# Varying an antibody Fv against Comamonas carbonic anhydrase

The target, carbonic anhydrase from Comamonas: MPNLYDSLVEALRAHWKAHDNAYPSCIELTAADLQALNAERKLINDTMNFKQAEGWEDVFHGAKLQVGATSCLVLASGERVPVALVDAVSTS

The starting Fv, with VH and VL each numbered sequentially: VH: QVQLVQSGAEVKKPGASVKVSCKAFGYTFTSYAIHWVRQAPGQGLEWVGWISGKSGKTNYAQKFQGRVTMTRDTSISTAYMELSRLRSDDTAVYYCARDDTDKNAFDIWGQGTMVTVSS VL: DIQMTQSPSSVSASVGDRVTIACRASESIIFGLNWYQQRPGKAPQLLIYAATKLQSGVPSRFSGSGSGTDFTLTINSLQPEDFATYYCQQNFGPTSTFGGGTKLEIK

Co-folded model of the target and the binder:
Amino acid sequence: MPNLYDSLVEALRAHWKAHDNAYPSCIELTAADLQALNAERKLINDTMNFKQAEGWEDVFHGAKLQVGATSCLVLASGERVPVALVDAVSTS
Amino acid sequence: QVQLVQSGAEVKKPGASVKVSCKAFGYTFTSYAIHWVRQAPGQGLEWVGWISGKSGKTNYAQKFQGRVTMTRDTSISTAYMELSRLRSDDTAVYYCARDDTDKNAFDIWGQGTMVTVSS
Amino acid sequence: DIQMTQSPSSVSASVGDRVTIACRASESIIFGLNWYQQRPGKAPQLLIYAATKLQSGVPSRFSGSGSGTDFTLTINSLQPEDFATYYCQQNFGPTSTFGGGTKLEIK
């Protein structure tokens, strides 16, 4: 089942593959999406008794998280690539 | 057959540099990244960095920034790792490995190169 | 960077036993959770990729399970050749991280 977490990971993987393993400049998420993502991350880590590093809310898989008008990857060029909430990485 | 073959063992003094080679056979070298992983005696695996066979782009673990340089020569399908300002705690076996882009896993490993740093 | 922890650090077991090894991550992992076997004096070999998929040539007594941040390698009916050190790995994005390893010893 697709969700924001899976959709972000798939978008990062697609970016990584398309840009010779480069990371995007940042990830922009709407305030609602960012809150939902970090709530899920916190719940998982709290349930697993895993101590999160300081500043974990601002970084996702090595890419900086920021609030924006839409949920997208921001490239080094400044170009924005939308994050589609579709079926993602449930299979390989 | 697909394989990675590394250069032979090295003995170095502190402060010196070492350059290890990793030659690829049986696959298109420029289609994959080569990662370097080291293992000190009796210790676990420690990731050092990668180099793209295609572009030569690199990324290094923070611990090695400023001391490691990875290069490649596509004409002979060979990747290199050079570690400078060697210390005794750099003594380890250094492995190269191919990152299979479909598996996101290291499916082929070199035999390892022992680097010994002693005063 | 993603933190990876592996437990136990060592386990003592007999031929025929069932052994489980745990790996935990500081972020949920969708791609690039892998397991490697390293026999003494040898390079690591890929056992499991994508958390659950057996690499070609790996016996079916090995299985991987888990998702999110909690993953398990299981060896059913331990054989003499399985006494080795096992590592989990996160290999997604520009960096990679190995777990600390689990040494499996004969009892």

All structures and binding changes described here were computed, and none was measured.

## 1. VH Ala33→Gly and Ser52→Arg

Under VH Ala33→Gly and Ser52→Arg, predicted affinity hardly moved, so the starting Fv remained the working design. VH Ser52 had hydrogen-bonded to target Asp20; arginine lay against that residue and bonded to its backbone and that of Asn21. Glycine gave up a marginal contact with target Asn21, and VH Asn104 lost its hydrogen bond to target Arg13. Gains and losses may have cancelled.

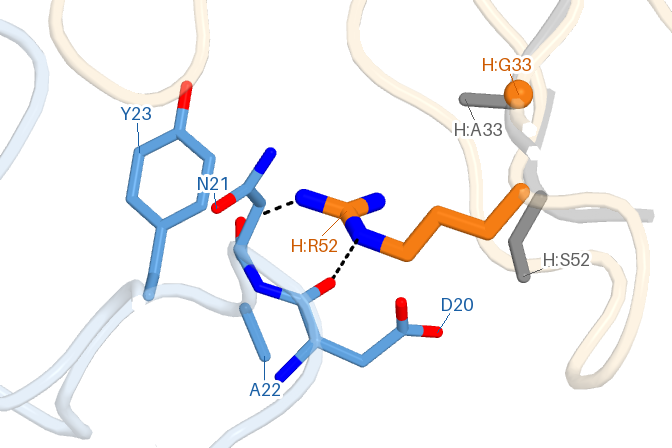
VH Ser52→Arg and Ala33→Gly near target Asp20 and Asn21, with old side chains in gray overlaid on the new pose, new ones in orange and target residues in blue. Dashes in these pictures mark polar contacts in a single prediction; the text goes by what most predictions agree on, which may be fewer bonds.

## 2. VH Lys57→Met and VL Lys53→Leu

For VH Lys57→Met with VL Lys53→Leu, the prediction was no real difference, and neither was kept. Methionine rested on target Ala22, where lysine had only grazed the loop. VL position 53 made no lasting target contact with either side chain.

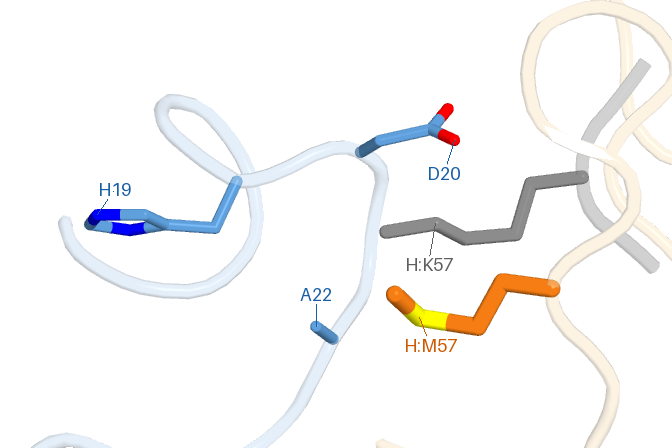
VH Lys57→Met beside target His19, Asp20 and Ala22.

## 3. VL Phe92→Glu and Gly93→Trp

With VL Phe92→Glu and Gly93→Trp, modelled binding came out weaker than for the working design. The phenylalanine had sat against target Val9, Arg13 and His61, while the glycine skimmed Trp16 and Tyr23. The variant could not be placed reliably, so its contacts cannot explain the result.

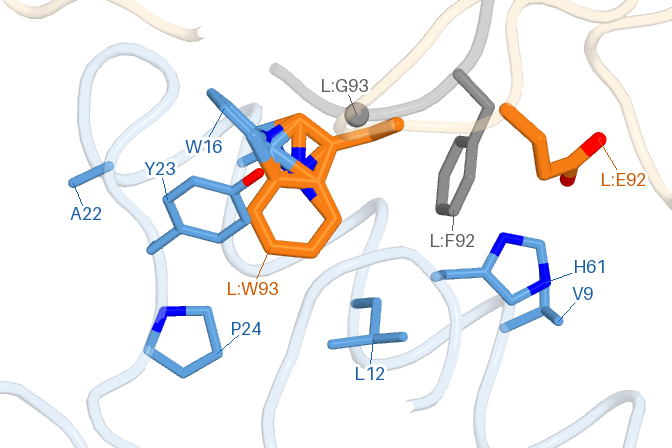
VL Phe92→Glu and Gly93→Trp with target Val9, Trp16, Tyr23 and His61.

## 4. VH Asn104→Asp

The VH Asn104→Asp variant was expected to bind far more strongly and became the working design. Asparagine had offered a hydrogen bond to target Arg13, whereas aspartate formed salt bridges with both Arg13 and Lys17. These positive residues sit a helical turn apart, so a negative charge within reach of both probably explains the gain. A backbone hydrogen bond also appeared between VH Thr101 and target Lys17.

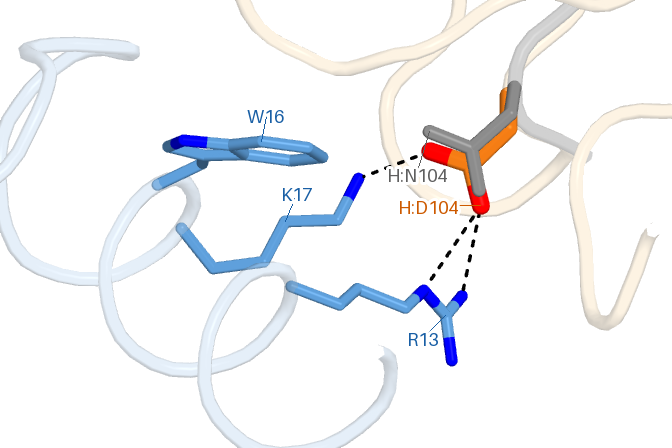
VH Asn104→Asp beside target Arg13, Trp16 and Lys17.

## 5. VH Ala33→Ile and VL Ser28→Phe

Modelling VH Ala33→Ile with VL Ser28→Phe suggested better binding, and both were carried forward. Isoleucine reached target Asn21, which alanine had not steadily touched. Phenylalanine preserved serine's backbone hydrogen bond and packing with target Tyr5 while extending to Glu40 and Ile44. Both larger side chains plausibly buried more surface, but their contributions could not be separated.

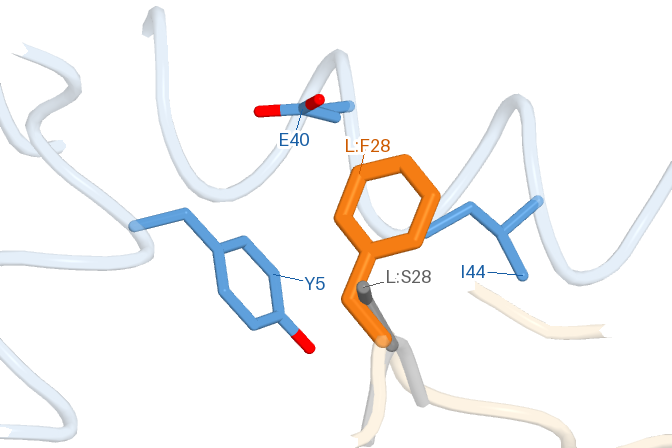
VL Ser28→Phe beside target Tyr5, Glu40 and Ile44.

## 6. VH Lys57→Arg and Asp104→Glu

Under VH Lys57→Arg and Asp104→Glu, predicted affinity moved upward, and both joined the working design. Arginine settled against target Ala22, which lysine had only brushed. Glutamate retained the salt bridges to target Arg13 and Lys17, and its longer side chain also leaned on Lys17. Either added contact may have helped.

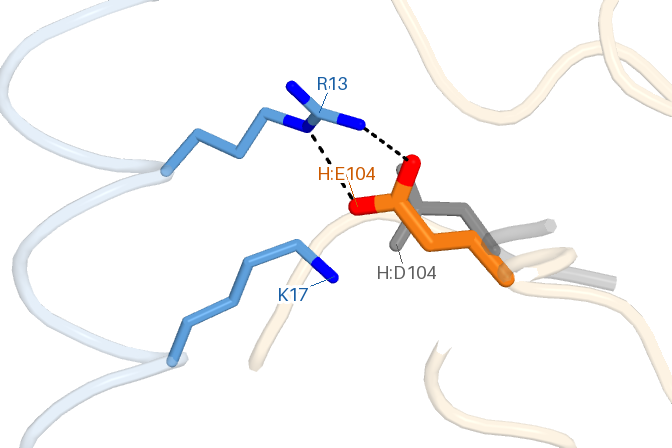
VH Asp104→Glu with target Arg13 and Lys17.

## 7. VL Ile30→Thr

For VL Ile30→Thr, the computed verdict was worse binding. Isoleucine had pressed against target Asp6 and Val9, but the smaller, more polar threonine scarcely reached them. VL Phe92 also lost contact with target Leu12 and Arg13, suggesting a looser fit along this helix.

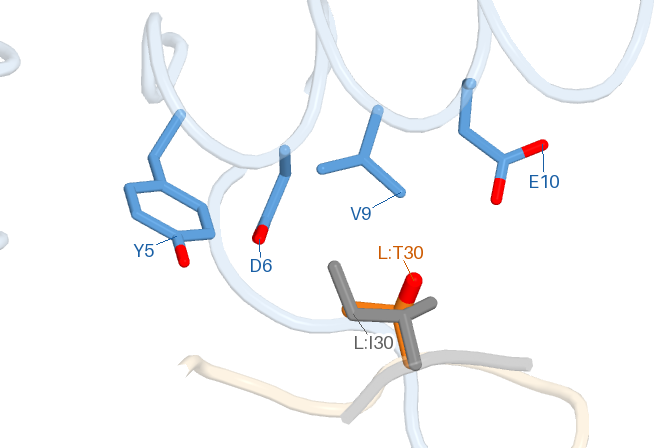
VL Ile30→Thr near target Asp6, Val9 and Glu10.

## 8. VH Glu104→Asp and VL Pro94→Ser

With VH Glu104→Asp and VL Pro94→Ser, predicted binding came out weaker. Aspartate kept the salt bridges but lost the packing against target Lys17. Serine gained hydrogen bonds to target Tyr23 and the His61 backbone, while giving up proline's contact with Trp16. The new polar bonds apparently did not repay the lost packing.

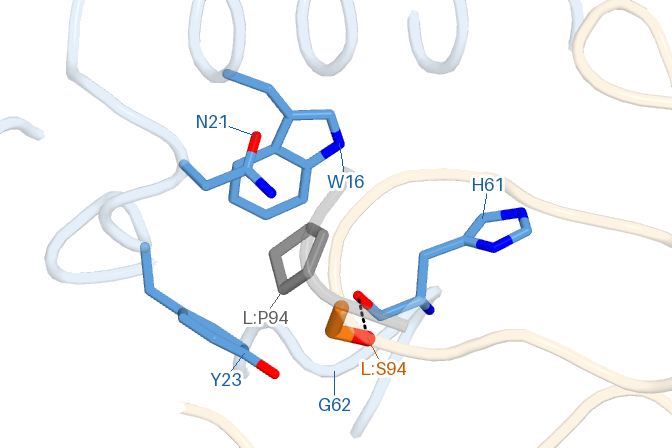
VL Pro94→Ser among target Trp16, Tyr23 and His61.

## 9. VL Phe28→Gln and Ile30→His

The variant carrying VL Phe28→Gln and Ile30→His was expected to bind far more weakly than the working design. Glutamine added hydrogen bonds to target Asp6 and His61 but left Glu40 and Ile44, while histidine touched Val9 and Glu10 instead of Asp6 and Val9. VH also lost contacts with target Lys17, Asp20 and Asn21, so the disturbance may have spread across the interface.

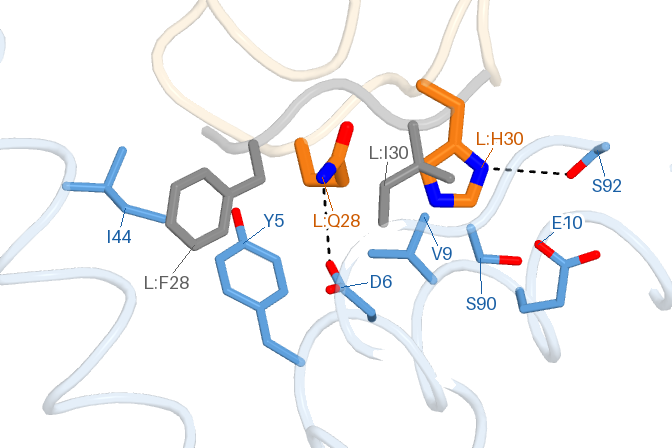
VL Phe28→Gln and Ile30→His with target Tyr5, Asp6, Val9, Glu10 and Ile44.

## 10. VL Ile30→Trp

Modelling VL Ile30→Trp suggested much poorer binding. Tryptophan touched target Asp6 and Val9 just as isoleucine had, but nearby VL Phe28 came away from target Glu40 and Ile44, and VH Thr101 lost its backbone bond to target Lys17. The bulky ring seemed to fit only at the expense of other contacts.

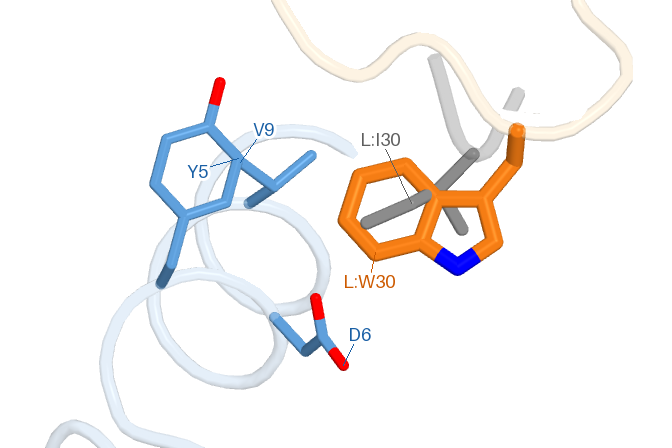
VL Ile30→Trp beside target Tyr5, Asp6 and Val9.

## 11. VH Trp50→Tyr and Asn59→Ile

Under VH Trp50→Tyr and Asn59→Ile, computed affinity fell steeply. Tyrosine replaced tryptophan's packing against target Asn21 with a hydrogen bond, and isoleucine's nonpolar side chain could not keep asparagine's bond to target Tyr23. VH Ile33 and Ser52 also let go of target Asn21 and Asp20, pointing to a poorer fit around that loop.

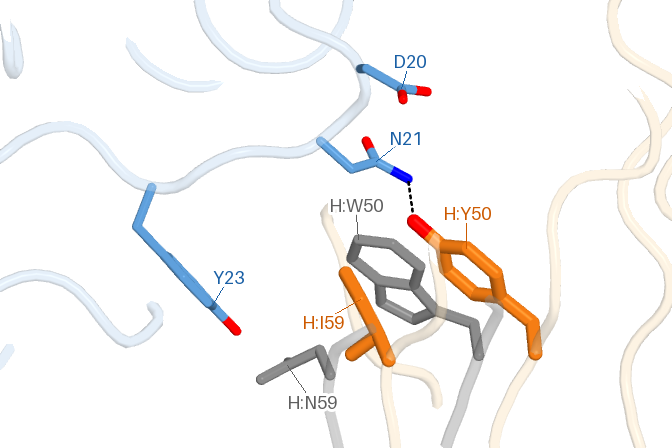
VH Trp50→Tyr and Asn59→Ile near target Asp20, Asn21 and Tyr23.

## 12. VH Ile33→Pro and VL Phe28→Leu

For VH Ile33→Pro with VL Phe28→Leu, the prediction was worse binding. Proline lost isoleucine's contact with target Asn21. Leucine held on to target Tyr5 and Ile44 but fell short of Glu40. Both mutations removed packing, so either could have been responsible.

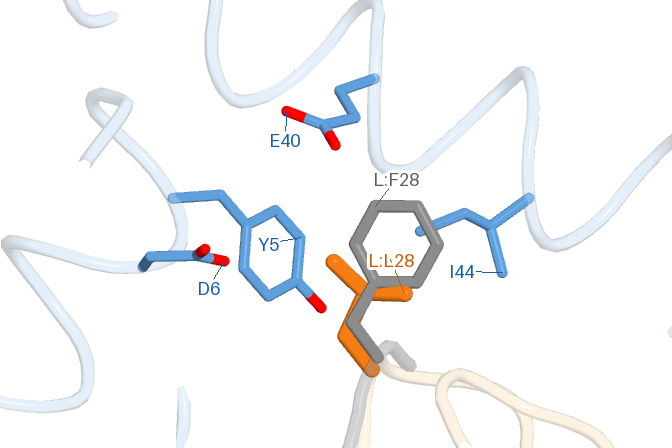
VL Phe28→Leu with target Tyr5, Glu40 and Ile44.

## 13. VH Thr101→Trp

With VH Thr101→Trp, modelled binding came out about equal to that of the working design, and threonine stayed. Tryptophan kept the backbone hydrogen bond to target Lys17 and added packing against Trp16, Lys17 and Asn21. The contacts do not explain why this brought no benefit.

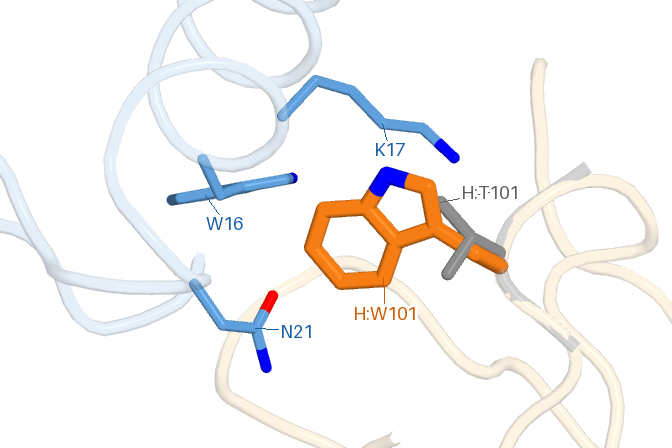
VH Thr101→Trp beside target Trp16, Lys17 and Asn21.

## 14. VL Glu27→Trp and Phe28→Asn

The variant with VL Glu27→Trp and Phe28→Asn was expected to show far weaker binding. Tryptophan covered target Tyr5, Glu40, Arg41 and Ile44, but sacrificed glutamate's salt bridge to Arg41 and hydrogen bond to Tyr5. Asparagine made only glancing contacts, without phenylalanine's backbone bond to target Tyr5. Covering that patch from the neighboring position was apparently no substitute.

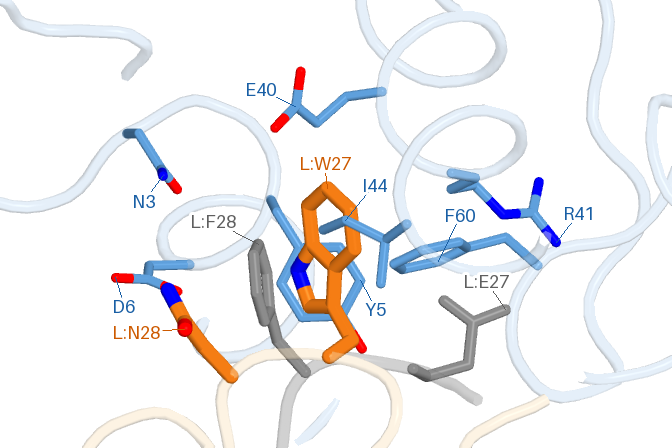
VL Glu27→Trp and Phe28→Asn near target Tyr5, Glu40, Arg41 and Ile44.

## 15. VH Ser52→Arg and Glu104→Asp

Modelling VH Ser52→Arg with Glu104→Asp suggested much poorer binding. Arginine exchanged serine's hydrogen bond to target Asp20 for a salt bridge and also bonded to Asn21, which lost its contact with VH Trp50. Aspartate bridged only to target Arg13. Losing target Lys17 may have mattered, though neither mutation was tested alone here.

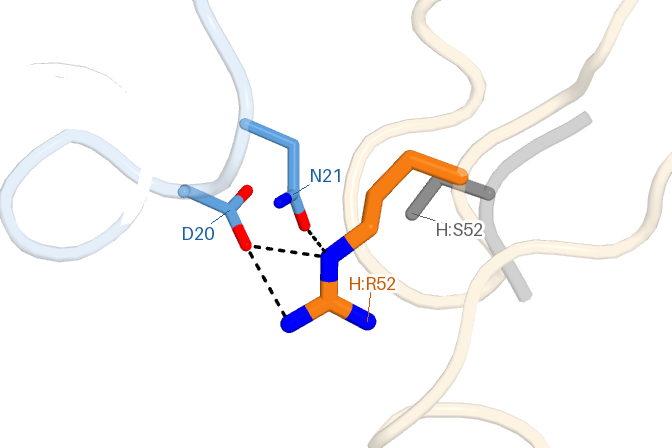
VH Ser52→Arg beside target Asp20 and Asn21.

## 16. VL Phe28→Thr and Phe92→Met

Under VL Phe28→Thr and Phe92→Met, predicted affinity moved downward. Threonine retained target Tyr5 but not Glu40 or Ile44. VL Phe92 had spanned target Val9, Leu12, Arg13, Trp16 and His61, of which methionine reached only His61. The broad aromatic rings probably covered these surfaces better.

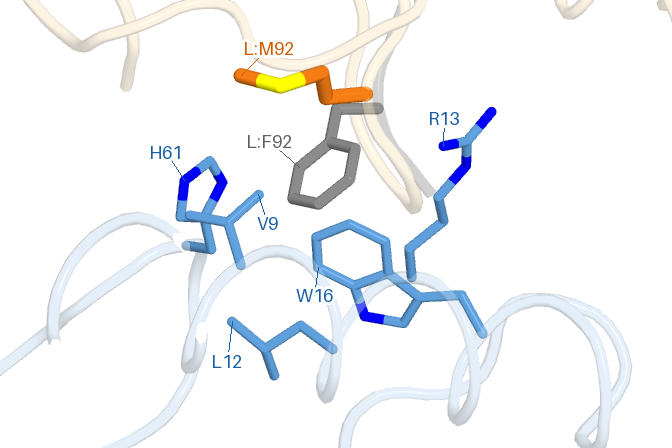
VL Phe92→Met among target Val9, Leu12, Arg13, Trp16 and His61.

## 17. VL Phe28→Ile and Ile30→Phe

For VL Phe28→Ile with Ile30→Phe, the computed verdict was worse binding. The new isoleucine kept target Tyr5 and Ile44 but missed Glu40. The new phenylalanine added target Glu10, while its neighbor VL Phe31 lost target Val9 and Glu10. The swap left composition unchanged, suggesting that the placement of the ring mattered.

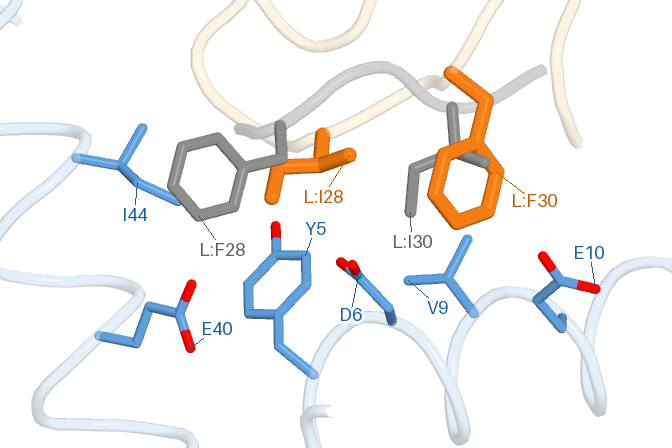
VL Phe28→Ile and Ile30→Phe with target Tyr5, Val9, Glu10, Glu40 and Ile44.

## What this target wants from a binder

Variant 6 was the best design overall, with a confidently modelled interface and far better predicted binding than the start. It differed from the start by VH Ala33→Ile, Lys57→Arg and Asn104→Glu, and by VL Ser28→Phe.

Its sequence: VH: QVQLVQSGAEVKKPGASVKVSCKAFGYTFTSYIIHWVRQAPGQGLEWVGWISGKSGRTNYAQKFQGRVTMTRDTSISTAYMELSRLRSDDTAVYYCARDDTDKEAFDIWGQGTMVTVSS VL: DIQMTQSPSSVSASVGDRVTIACRASEFIIFGLNWYQQRPGKAPQLLIYAATKLQSGVPSRFSGSGSGTDFTLTINSLQPEDFATYYCQQNFGPTSTFGGGTKLEIK

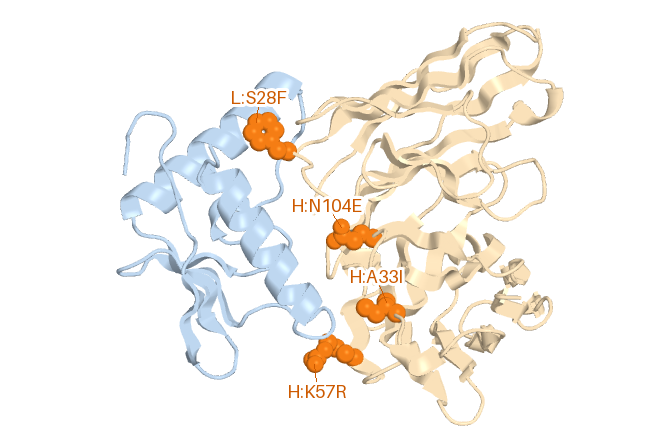
The final complex, with the target in pale blue, the binder in pale orange and side chains that differ from the start as orange spheres.

The predictions most clearly favored an acidic side chain at VH 104 that reached both target Arg13 and Lys17. Aspartate alone brought a large predicted gain, while glutamate's apparent edge over it came only from paired mutations.

Along the target's helices, they favored hydrophobic side chains of fitting size. Isoleucine at VL 30 beat both threonine and tryptophan in single changes. Paired changes supported phenylalanine at VL 28 and 92, proline at VL 94, and glutamate at VL 27 opposite target Arg41. Around the target loop from Asp20 to Tyr23, the preferred design combined packing from VH Ile33, Trp50 and Arg57 with hydrogen bonds from VH Ser52, Ser55 and Asn59.

The predictions argued against bulky rings at VL 30, against giving up the salt bridges to target Lys17 or Arg41, and against trading established packing for new hydrogen bonds. Extra contact, as with tryptophan at VH 101, was not enough by itself.